# Shaping a minibinder against a Chitinophaga LytTR domain

The target was an HTH LytTR-type domain-containing protein from Chitinophaga, or possibly one domain of it. Its site consisted of several β-strands and adjoining loops, which offered both backbone hydrogen bonds and side-chain contacts to a 93-residue minibinder. All structures and effects on binding described here were computed, and none was measured.

Target sequence: MYEDIFIQVRYKLLTRINSKDILLIEADGNYSKVTTTNGSYLVNATLTQIEAELNTDLFCRVHRAYIIPMDRIRDIDTDTVFIEDKQIPIARQYRENLFRRLKILR

Starting binder: MLTRKLESEKYTIEVEVGEDDDGQVRLAIEMKDKKSGKTDHANYPIDESFIGNLKISIGDFIVPVELTSLSLEDVFEKTVKALKKKFGVKDVN

Predicted starting complex, target first:
Amino acid sequence: MYEDIFIQVRYKLLTRINSKDILLIEADGNYSKVTTTNGSYLVNATLTQIEAELNTDLFCRVHRAYIIPMDRIRDIDTDTVFIEDKQIPIARQYRENLFRRLKILR
Amino acid sequence: MLTRKLESEKYTIEVEVGEDDDGQVRLAIEMKDKKSGKTDHANYPIDESFIGNLKISIGDFIVPVELTSLSLEDVFEKTVKALKKKFGVKDVN
């Protein structure tokens, strides 16, 4: 199930986003960038920490630097996930887990 | 709490610098792209490691800010100066 997430955007202000609107979560130094359909948020958390808070049925880590929403995959090849206008690399160590979750008609 | 609104033809930017309840200096920036309507946010707890070394990540941009101290005024004015230089924005209010 998609869920609401509150992100601190300034002193004492939490803004609500819904996980259905997330397009990509990526590492950005010691921070992570959560990109949504309405803009992006820099959060003071690692991808590992964010991954632990997300619904694992809906999100998949595909690279040490990327978490993607499964429902927004438009196209996928061996090395790349396409979401909207974004191309996200798939690291070898993450490939099998990702592909196992896909329903593929051959 | 120090605040500033900045604007150009392309962007509106709001900057806020203040102290949290525990005395932590916090820098927050909101940047709206007027054409797309998308809004990007950055929110940094500022400490000594950022003196001479702050690079603000907002949207797809990196904005270096040359902080010389952790005072609210220095963080605020240096950030506003850097945003004006990077985005060509001017004061609104």
């Amino acid at each position: 199930m998609y869920e609401d997430i509150f992100i601190q955007v300034r002193y004492k202000l939490l803004t609500r986003i819904n996980s259905k609107d997330i397009l990509l979560i990526e590492a950005d130094g010691n921070y992570s960038k959560v990109t949504t359909t309405n803009g992006s948020y820099l959060v003071n958390a690692t991808l590992t920490q964010i991954e632990a808070e997300l619904n694992t049925d809906l999100f998949c880590r595909v690279h040490r630097a990327y978490i993607i929403p499964m429902d927004r995959i438009r196209d996928i090849d061996t090395d790349t996930v396409f979401i909207e206008d974004k191309q996200i690399p798939i690291a070898r160590q993450y490939r099998e887990n990702l592909f196992r979750r896909l329903k593929i008609l051959r | 709490m120090l605040t500033r609104k900045l604007e150009s033809e392309k962007y509106t930017i709001e900057v806020e610098v203040g102290e949290d309840d525990d005395g932590q200096v916090r820098l927050a920036i909101e940047m709206k792209d007027k054409k797309s309507g998308k809004t990007d946010h950055a929110n940094y707890p500022i400490d000594e490691s950022f003196i001479g070394n702050l690079k603000i990540s907002i949207g797809d941009f990196i904005v270096p800010v040359e902080l010389t101290s952790l005072s609210l005024e220095d963080v605020f004015e240096k950030t506003v100066k850097a945003l004006k230089k990077k985005f060509g924005v001017k004061d609104v209010n």

Each step mutated the template, meaning the best design so far, and was ranked against it. Mutations always refer to the binder.

## The paired strand and its flanks

Step 1 combined Asp20→Lys, Lys38→Gly, His41→Met and Ala42→Gln. Binder Asp20 had rested on target Tyr11, and Lys38 on target Asn38. In the binder's fourth strand, His41 had paired with the backbone of target Ser40 and Leu42 and lain against target Val9 and Tyr41, while Ala42 only grazed the site. The variant ranked far lower. It could not be placed reliably on the target, so no contacts explained the drop.

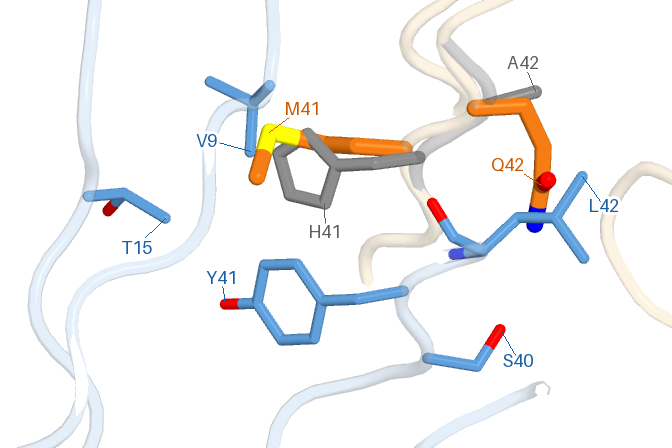
His41→Met and Ala42→Gln, overlaid on the template's pose near target Val9, Ser40, Tyr41 and Leu42, with old side chains gray, new ones orange and target residues blue. Each close-up shows one of several predicted models, with close polar atoms joined by dashes; the discussion ignores those that don't recur across predictions.

Step 2 made Asn43→Met and Tyr44→Met in the same strand. Asn43 had hydrogen-bonded to the backbone of target Gln8 and touched Val9, and Tyr44 had covered target Tyr31 and Leu42. Predicted binding was improved, and this became the template. Met43 lay along target Gln8, Val9 and Arg10 and paired with the Leu42 backbone, while Met44 kept the tyrosine's partners. Binder Glu14 and Glu30 also gained salt bridges to target Arg10. Fuller strand pairing and packing probably helped, though neither mutation was tested alone.

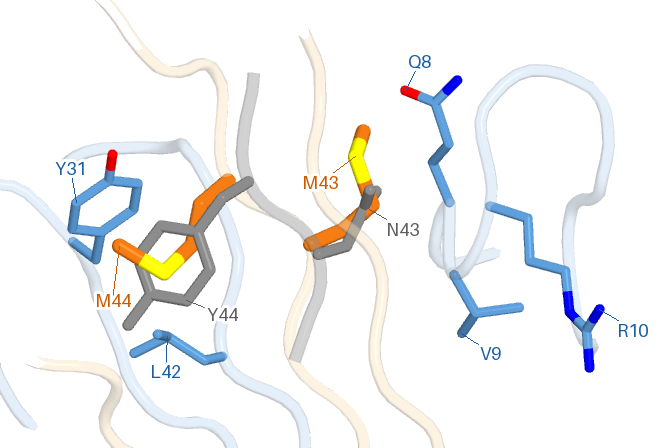
Asn43→Met and Tyr44→Met beside target Gln8, Val9, Arg10, Tyr31 and Leu42.

Step 3 introduced Glu16→Arg and Ala42→Met. Glu16, in the second strand, had contacted target Arg10 and the Tyr11 backbone, and Ala42 had sat against target Leu42. The design ranked worse. Met42 still met Leu42, but Arg16 put a positive charge beside target Arg10, which lost its bridges to binder Glu14 and Glu30. Repulsion there plausibly outweighed new salt bridges elsewhere.

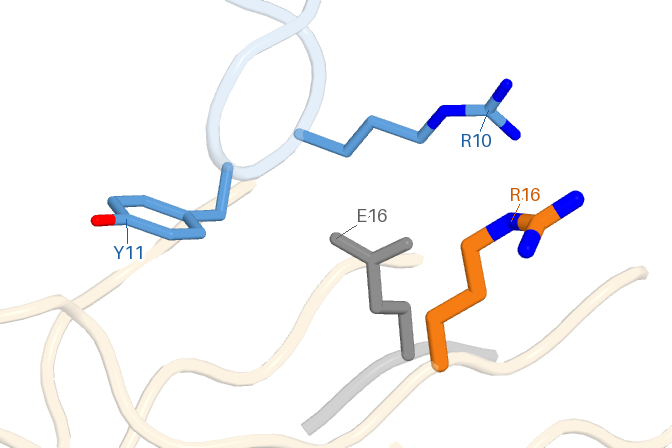
Glu16→Arg beside target Arg10 and Tyr11.

Step 4 tried Thr39→Asn and Asp40→Gln early in the fourth strand. Thr39 had paired with the backbone of target Asn38, and Asp40 had hydrogen-bonded to target Ser40. Predicted binding was reduced. Those bonds survived, while Asn39 added a backbone bond to target Ser40 and Gln40 reached target Gly39, so the contacts did not account for the result.

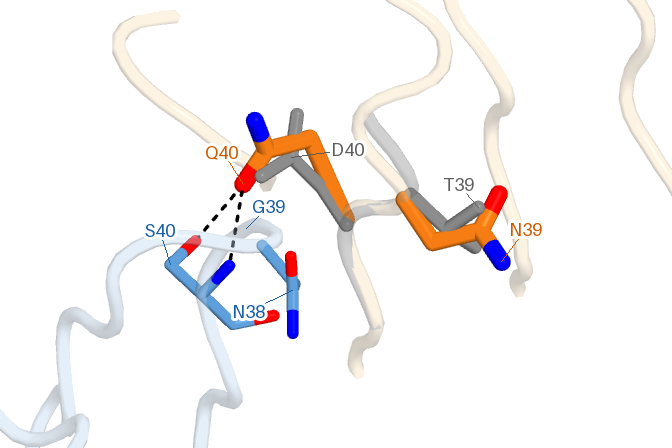
Thr39→Asn and Asp40→Gln opposite target Asn38, Gly39 and Ser40.

Step 5 joined Glu16→Gln with Pro45→His. Glu16 had engaged target Arg10 and Tyr11, and Pro45, late in the fourth strand, had nestled against target Tyr31 and Asn44. Predicted binding was essentially unchanged, and the template stayed. Gln16 kept only the Arg10 contact, and His45 only a bond from its backbone to Tyr31. A negative charge at binder position 16 thus seemed dispensable.

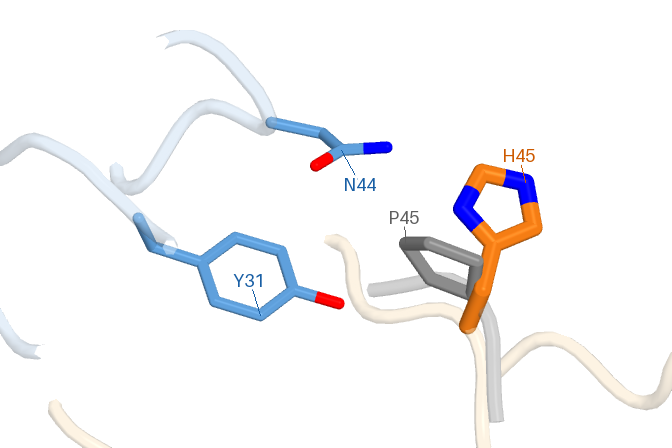
Pro45→His beside target Tyr31 and Asn44.

## Around target Arg10 and Lys33

Step 6 made Glu30→Arg in the third strand and Gly59→Asp in a loop. Glu30 had formed a salt bridge with target Arg10, and the Gly59 backbone had bonded to target Lys33. The pair was predicted to weaken binding greatly. Asp59 kept that bond and added one to target Ser40, but Arg30 found no lasting partner, and binder Glu14 also lost its bridge. Reversing a charge near target Arg10 was a likely cause, although the loop may also have needed glycine's flexibility.

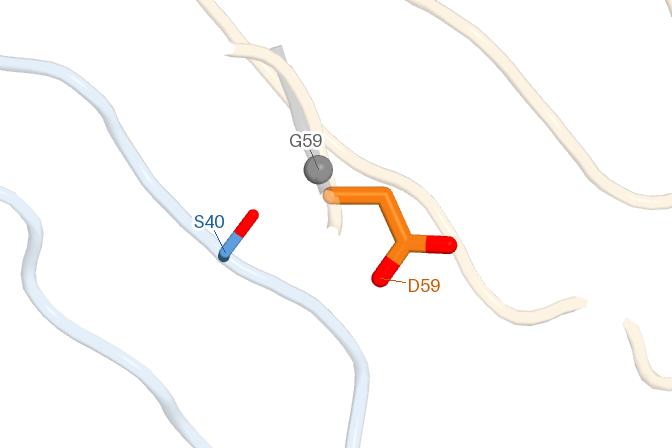
Gly59→Asp near target Ser40.

Step 7 combined Glu16→Phe, Asp20→Glu, Ala42→Gly and Ser57→Ala. The first three positions had leaned on target Arg10, Tyr11 and Leu42, respectively, while Ser57, in the fifth strand, had hydrogen-bonded to target Asp28 and touched Leu42. The variant was far inferior by the score. Phe16 and Glu20 preserved their packing, but Gly42 and Ala57 scarcely reached the target, and the Asp28 bond vanished. Thinner cover over target Leu42, along with glycine's poor fit to β-strands, may have been responsible.

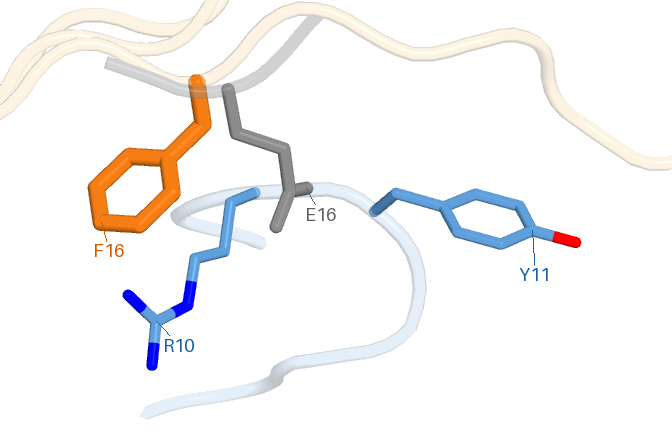
Glu16→Phe beside target Arg10 and Tyr11.

Step 8 brought Glu14→Pro, Glu30→Val, Asp40→Lys and Ala42→Gly. Both glutamates had bridged to target Arg10, Asp40 had bonded to target Ser40, and Ala42 had met target Leu42. The design ranked far worse, and no dependable complex emerged. Removing acidic partners while putting proline and glycine into strands could have harmed both interface and fold.

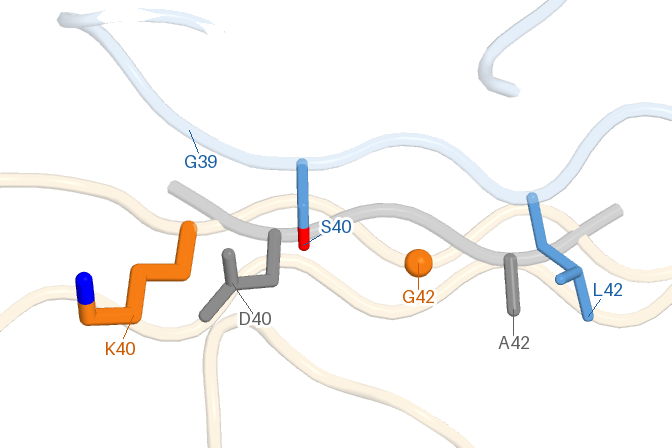
Asp40→Lys and Ala42→Gly with target Gly39, Ser40 and Leu42.

## The face along target Val9 to Lys12

Step 9 introduced His41→Tyr, Met43→Asp, Pro45→Ile and Glu48→Lys. His41 had lain on target Val9 and Tyr41, Met43 along target Gln8 to Arg10, and Pro45 on target Tyr31 and Asn44. Glu48, in a loop, had no consistent partner. The variant ranked higher and was carried forward. Binder Tyr41 kept the histidine's contacts, the backbones of Asp43 and Ile45 gained hydrogen bonds to target Asn44, and Lys48 stayed unengaged. The added bonds may have offset the loss of binder Glu30's salt bridge, but no mutation could be credited individually.

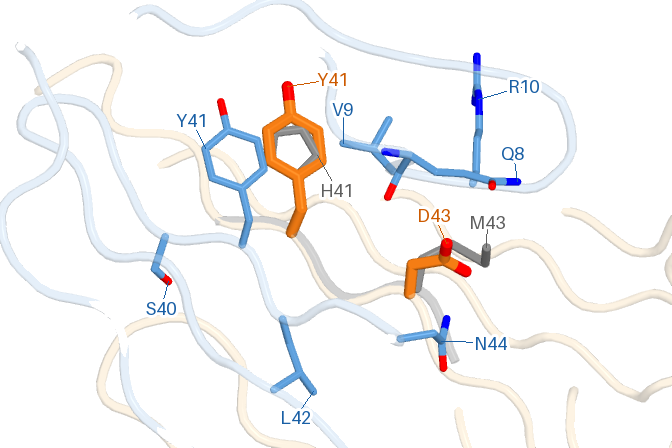
Met43→Asp and His41→Tyr among target Gln8 to Arg10, Ser40 to Leu42, and Asn44.

Step 10 paired Asp21→Met with Tyr41→Leu. Loop residue Asp21 had hydrogen-bonded to target Tyr11, and binder Tyr41 had covered target Val9 and Tyr41. Predicted binding was greatly reduced, and the binder's placement became uncertain. Losing the polar loop contact, the aromatic ring or both might have been the cause.

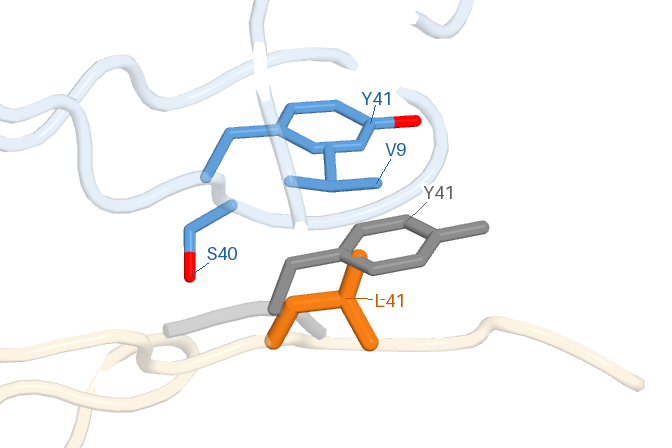
Binder Tyr41→Leu with target Val9, Ser40 and Tyr41.

Step 11 made Glu16→Tyr and Phe50→Asp. Glu16 had rested on target Arg10, and Phe50, in a loop, on target Tyr31. The pair was predicted to strengthen binding and entered the template. Tyr16 both lay against Arg10 and hydrogen-bonded to it, whereas Asp50 made no lasting contact. Binder Asp21 gained packing with target Tyr11 and a salt bridge to Lys12. Tyrosine offers arginine a flat ring and a hydroxyl, which made it the likelier contributor, though it was not isolated.

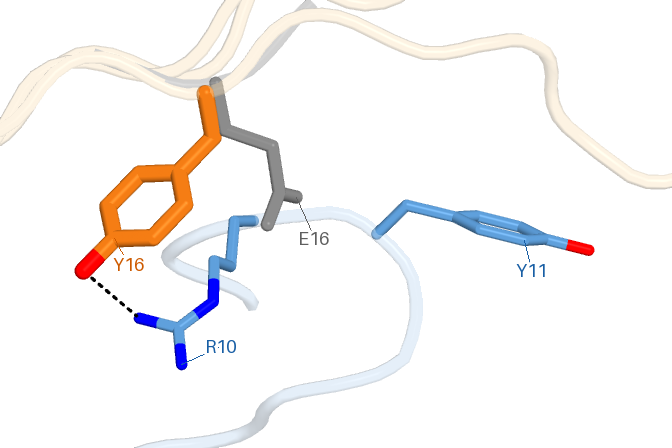
Glu16→Tyr beside target Arg10 and Tyr11.

Step 12 combined Arg26→Lys, Ala42→Met, Asp43→Val and Ser57→Val. Arg26, in the third strand, had brushed target Gln8 and Tyr11, and Ala42 had met target Leu42. Asp43 and Ser57 had hydrogen-bonded to target Gln8 and Asp28, respectively. The design ranked far lower. Lys26 remained marginal and Met42 still touched Leu42, but the valines lost the Gln8 and Asp28 bonds, and binder Asp21 loosened on target Tyr11. The missing polar contacts probably contributed.

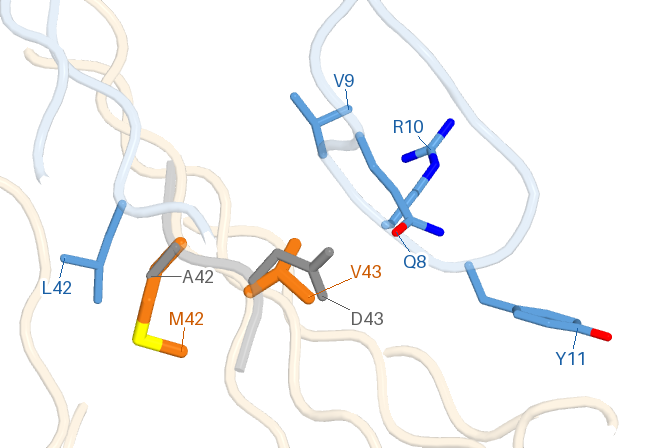
Asp43→Val and Ala42→Met near target Gln8 to Tyr11 and Leu42.

Step 13 tried Asp21→Met and Ile45→His. Asp21 had held target Tyr11 and Lys12, and Ile45 had contacted target Tyr31 and Asn44. The variant was inferior by the score. His45 added a hydrogen bond to Asn44, but Met21 retained only its backbone bond to Tyr11. Since His45 had appeared tolerable in step 5, losing the aspartate was the more plausible cost.

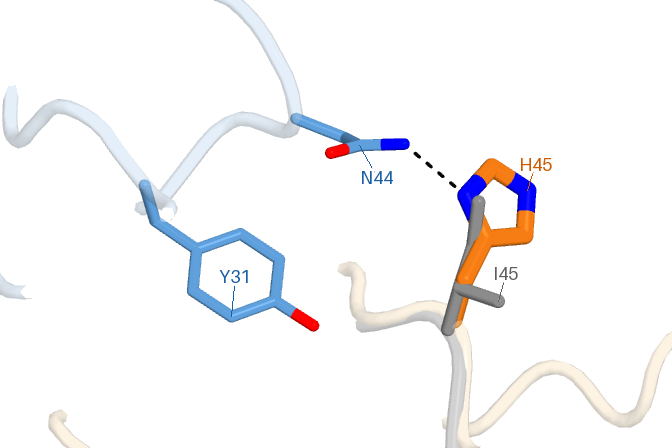
Ile45→His beside target Tyr31 and Asn44.

## The edge from target Asn38 to Leu42

Step 14 made Lys38→Asn and Asp43→Pro. Lys38 had touched target Asn38, and Asp43 had paired with the backbone of target Leu42 while contacting Gln8 to Arg10. Predicted binding was sharply reduced, with no trustworthy arrangement of the complex. Proline lacks an amide hydrogen, so it likely interrupted the strand pairing.

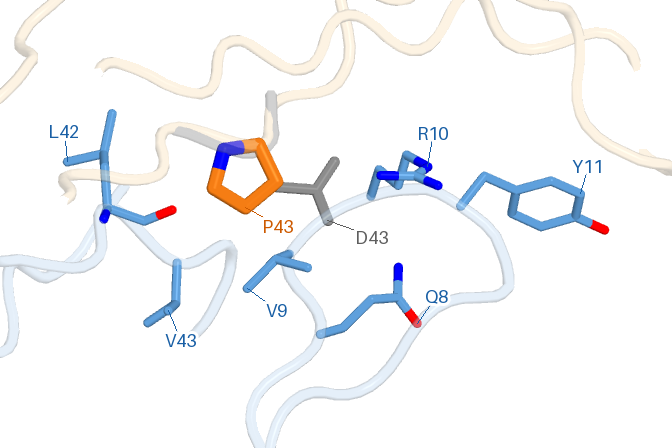
Asp43→Pro, overlaid on the template's pose near target Gln8 to Tyr11, Leu42 and Val43.

Step 15 introduced Glu30→Lys and Met44→Asn. Glu30 by then only skimmed target Arg10, while Met44 spanned target Tyr31 and Leu42. The design ranked lower. Lys30 had no stable partner, and Asn44 reached Tyr31 alone. A short polar side chain probably covered this hydrophobic patch less well, though the charge reversal may also have mattered.

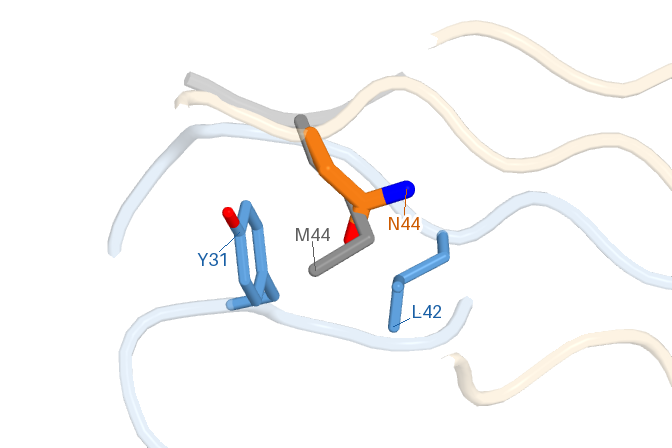
Met44→Asn beside target Tyr31 and Leu42.

Step 16 brought Tyr16→Trp, Arg26→Asn, Ala42→Thr and Asp43→Glu. Tyr16 had bonded to target Arg10, Arg26 had grazed target Gln8 and Tyr11, Ala42 had met target Leu42, and Asp43 had bonded to Gln8 and Leu42. The variant ranked far worse and took up no convincing position. Larger side chains might have crowded the interface, but there were no contacts to confirm it.

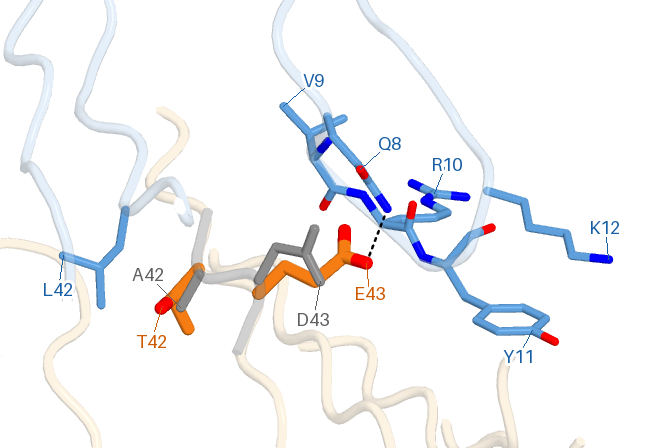
Asp43→Glu and Ala42→Thr with target Gln8 to Lys12 and Leu42.

Step 17 altered the fourth strand with Lys38→Glu, Thr39→Val, Tyr41→Ala and Ala42→Glu. Lys38 and Thr39 had engaged target Asn38, binder Tyr41 had covered target Val9 and Tyr41, and Ala42 had touched target Leu42. The set was predicted to weaken binding greatly, and the complex could not be modelled with confidence. Removing the ring and placing a charge beside a leucine were both plausible causes.

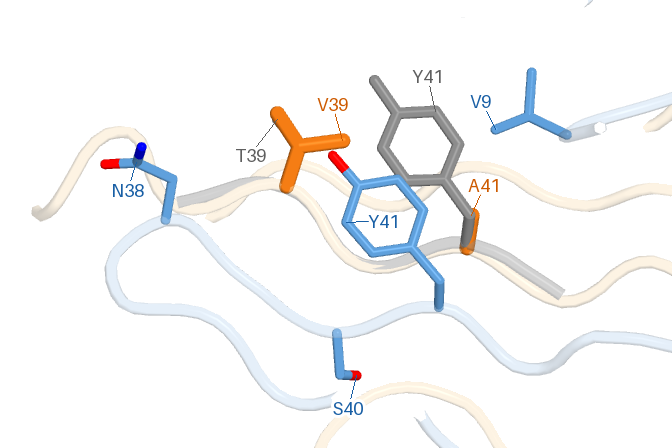
Binder Tyr41→Ala and Thr39→Val, overlaid on the template's pose near target Val9, Asn38, Ser40 and Tyr41.

## The rim at target Tyr11

Step 18 paired Asp20→Gly with Arg26→His. Asp20 had leaned on target Tyr11, which Arg26 only brushed. The design ranked about the same, and the template was retained. Gly20 nearly lost Tyr11 while His26 settled against it, so one contact may have compensated for the other.

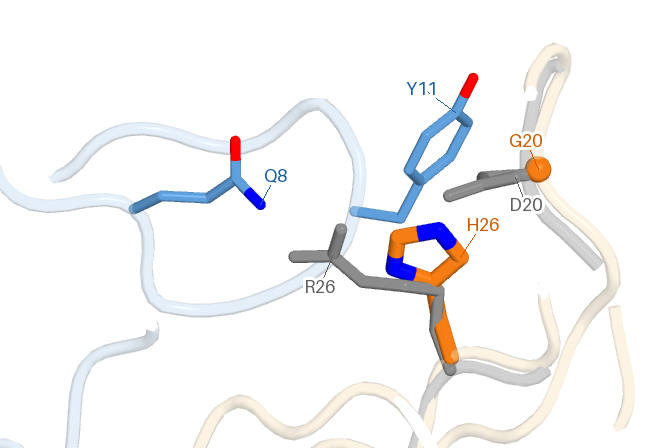
Arg26→His and Asp20→Gly near target Gln8 and Tyr11.

Step 19 combined Arg26→Asp, Ala28→Leu, Tyr41→Phe and Asp43→Gly. Arg26 had skimmed target Gln8 and Tyr11, Ala28 had touched target Arg10, binder Tyr41 had lain on target Val9 and Tyr41, and Asp43 had contacted target Gln8 to Arg10. The variant was far inferior by the score. Asp26 and Leu28 gained contacts and Phe41 kept the tyrosine's, but Gly43 retained only its backbone pairing, and binder Asp21 lost its bridge to target Lys12. A flexible glycine within the paired strand was a reasonable suspect.

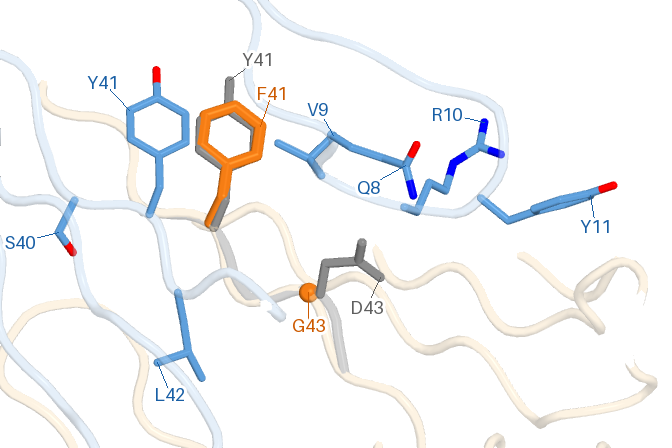
Asp43→Gly and binder Tyr41→Phe among target Gln8 to Tyr11 and Ser40 to Leu42.

## The interface as a whole

The best design was the template from step 11, which ranked far higher than the start and had a confidently predicted interface. It carried Glu16→Tyr, His41→Tyr, Asn43→Asp, Tyr44→Met, Pro45→Ile, Glu48→Lys and Phe50→Asp.

Final binder: MLTRKLESEKYTIEVYVGEDDDGQVRLAIEMKDKKSGKTDYADMIIDKSDIGNLKISIGDFIVPVELTSLSLEDVFEKTVKALKKKFGVKDVN

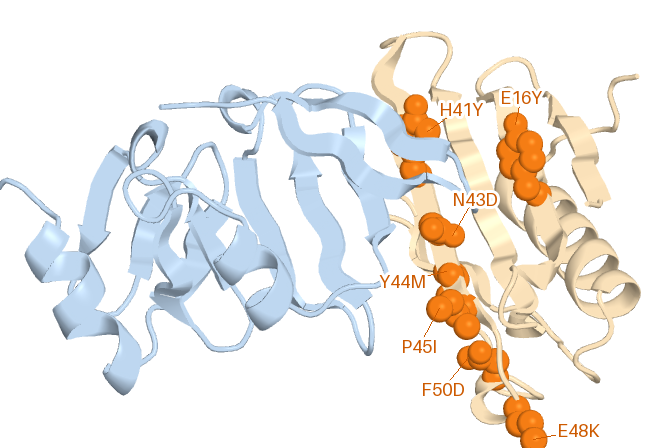
The final complex, with the target pale blue, the binder pale orange and side chains that differ from the start as orange spheres.

Because mutations always came in groups, the preferences at single positions remained inferences. The predictions favored an intact binder strand from position 39 to 45, paired with the backbone of target Asn38, Ser40 and Leu42. Along it they favored Thr39 and Asp40, an aromatic ring at 41 over target Val9 and Tyr41, and alanine at 42. Position 43 suited aspartate or methionine reaching toward target Gln8 to Arg10, and position 44 a hydrophobic side chain spanning target Tyr31 and Leu42. Around that strand, they favored binder Tyr16 against target Arg10, Asp21 at target Tyr11 and Lys12, and the Ser57 hydroxyl at target Asp28.

The predictions disfavored designs that added positive charge near target Arg10, put glycine or proline at binder position 43, removed the ring at 41, replaced Ala42, or gave Asp21 or Ser57 a nonpolar substitute.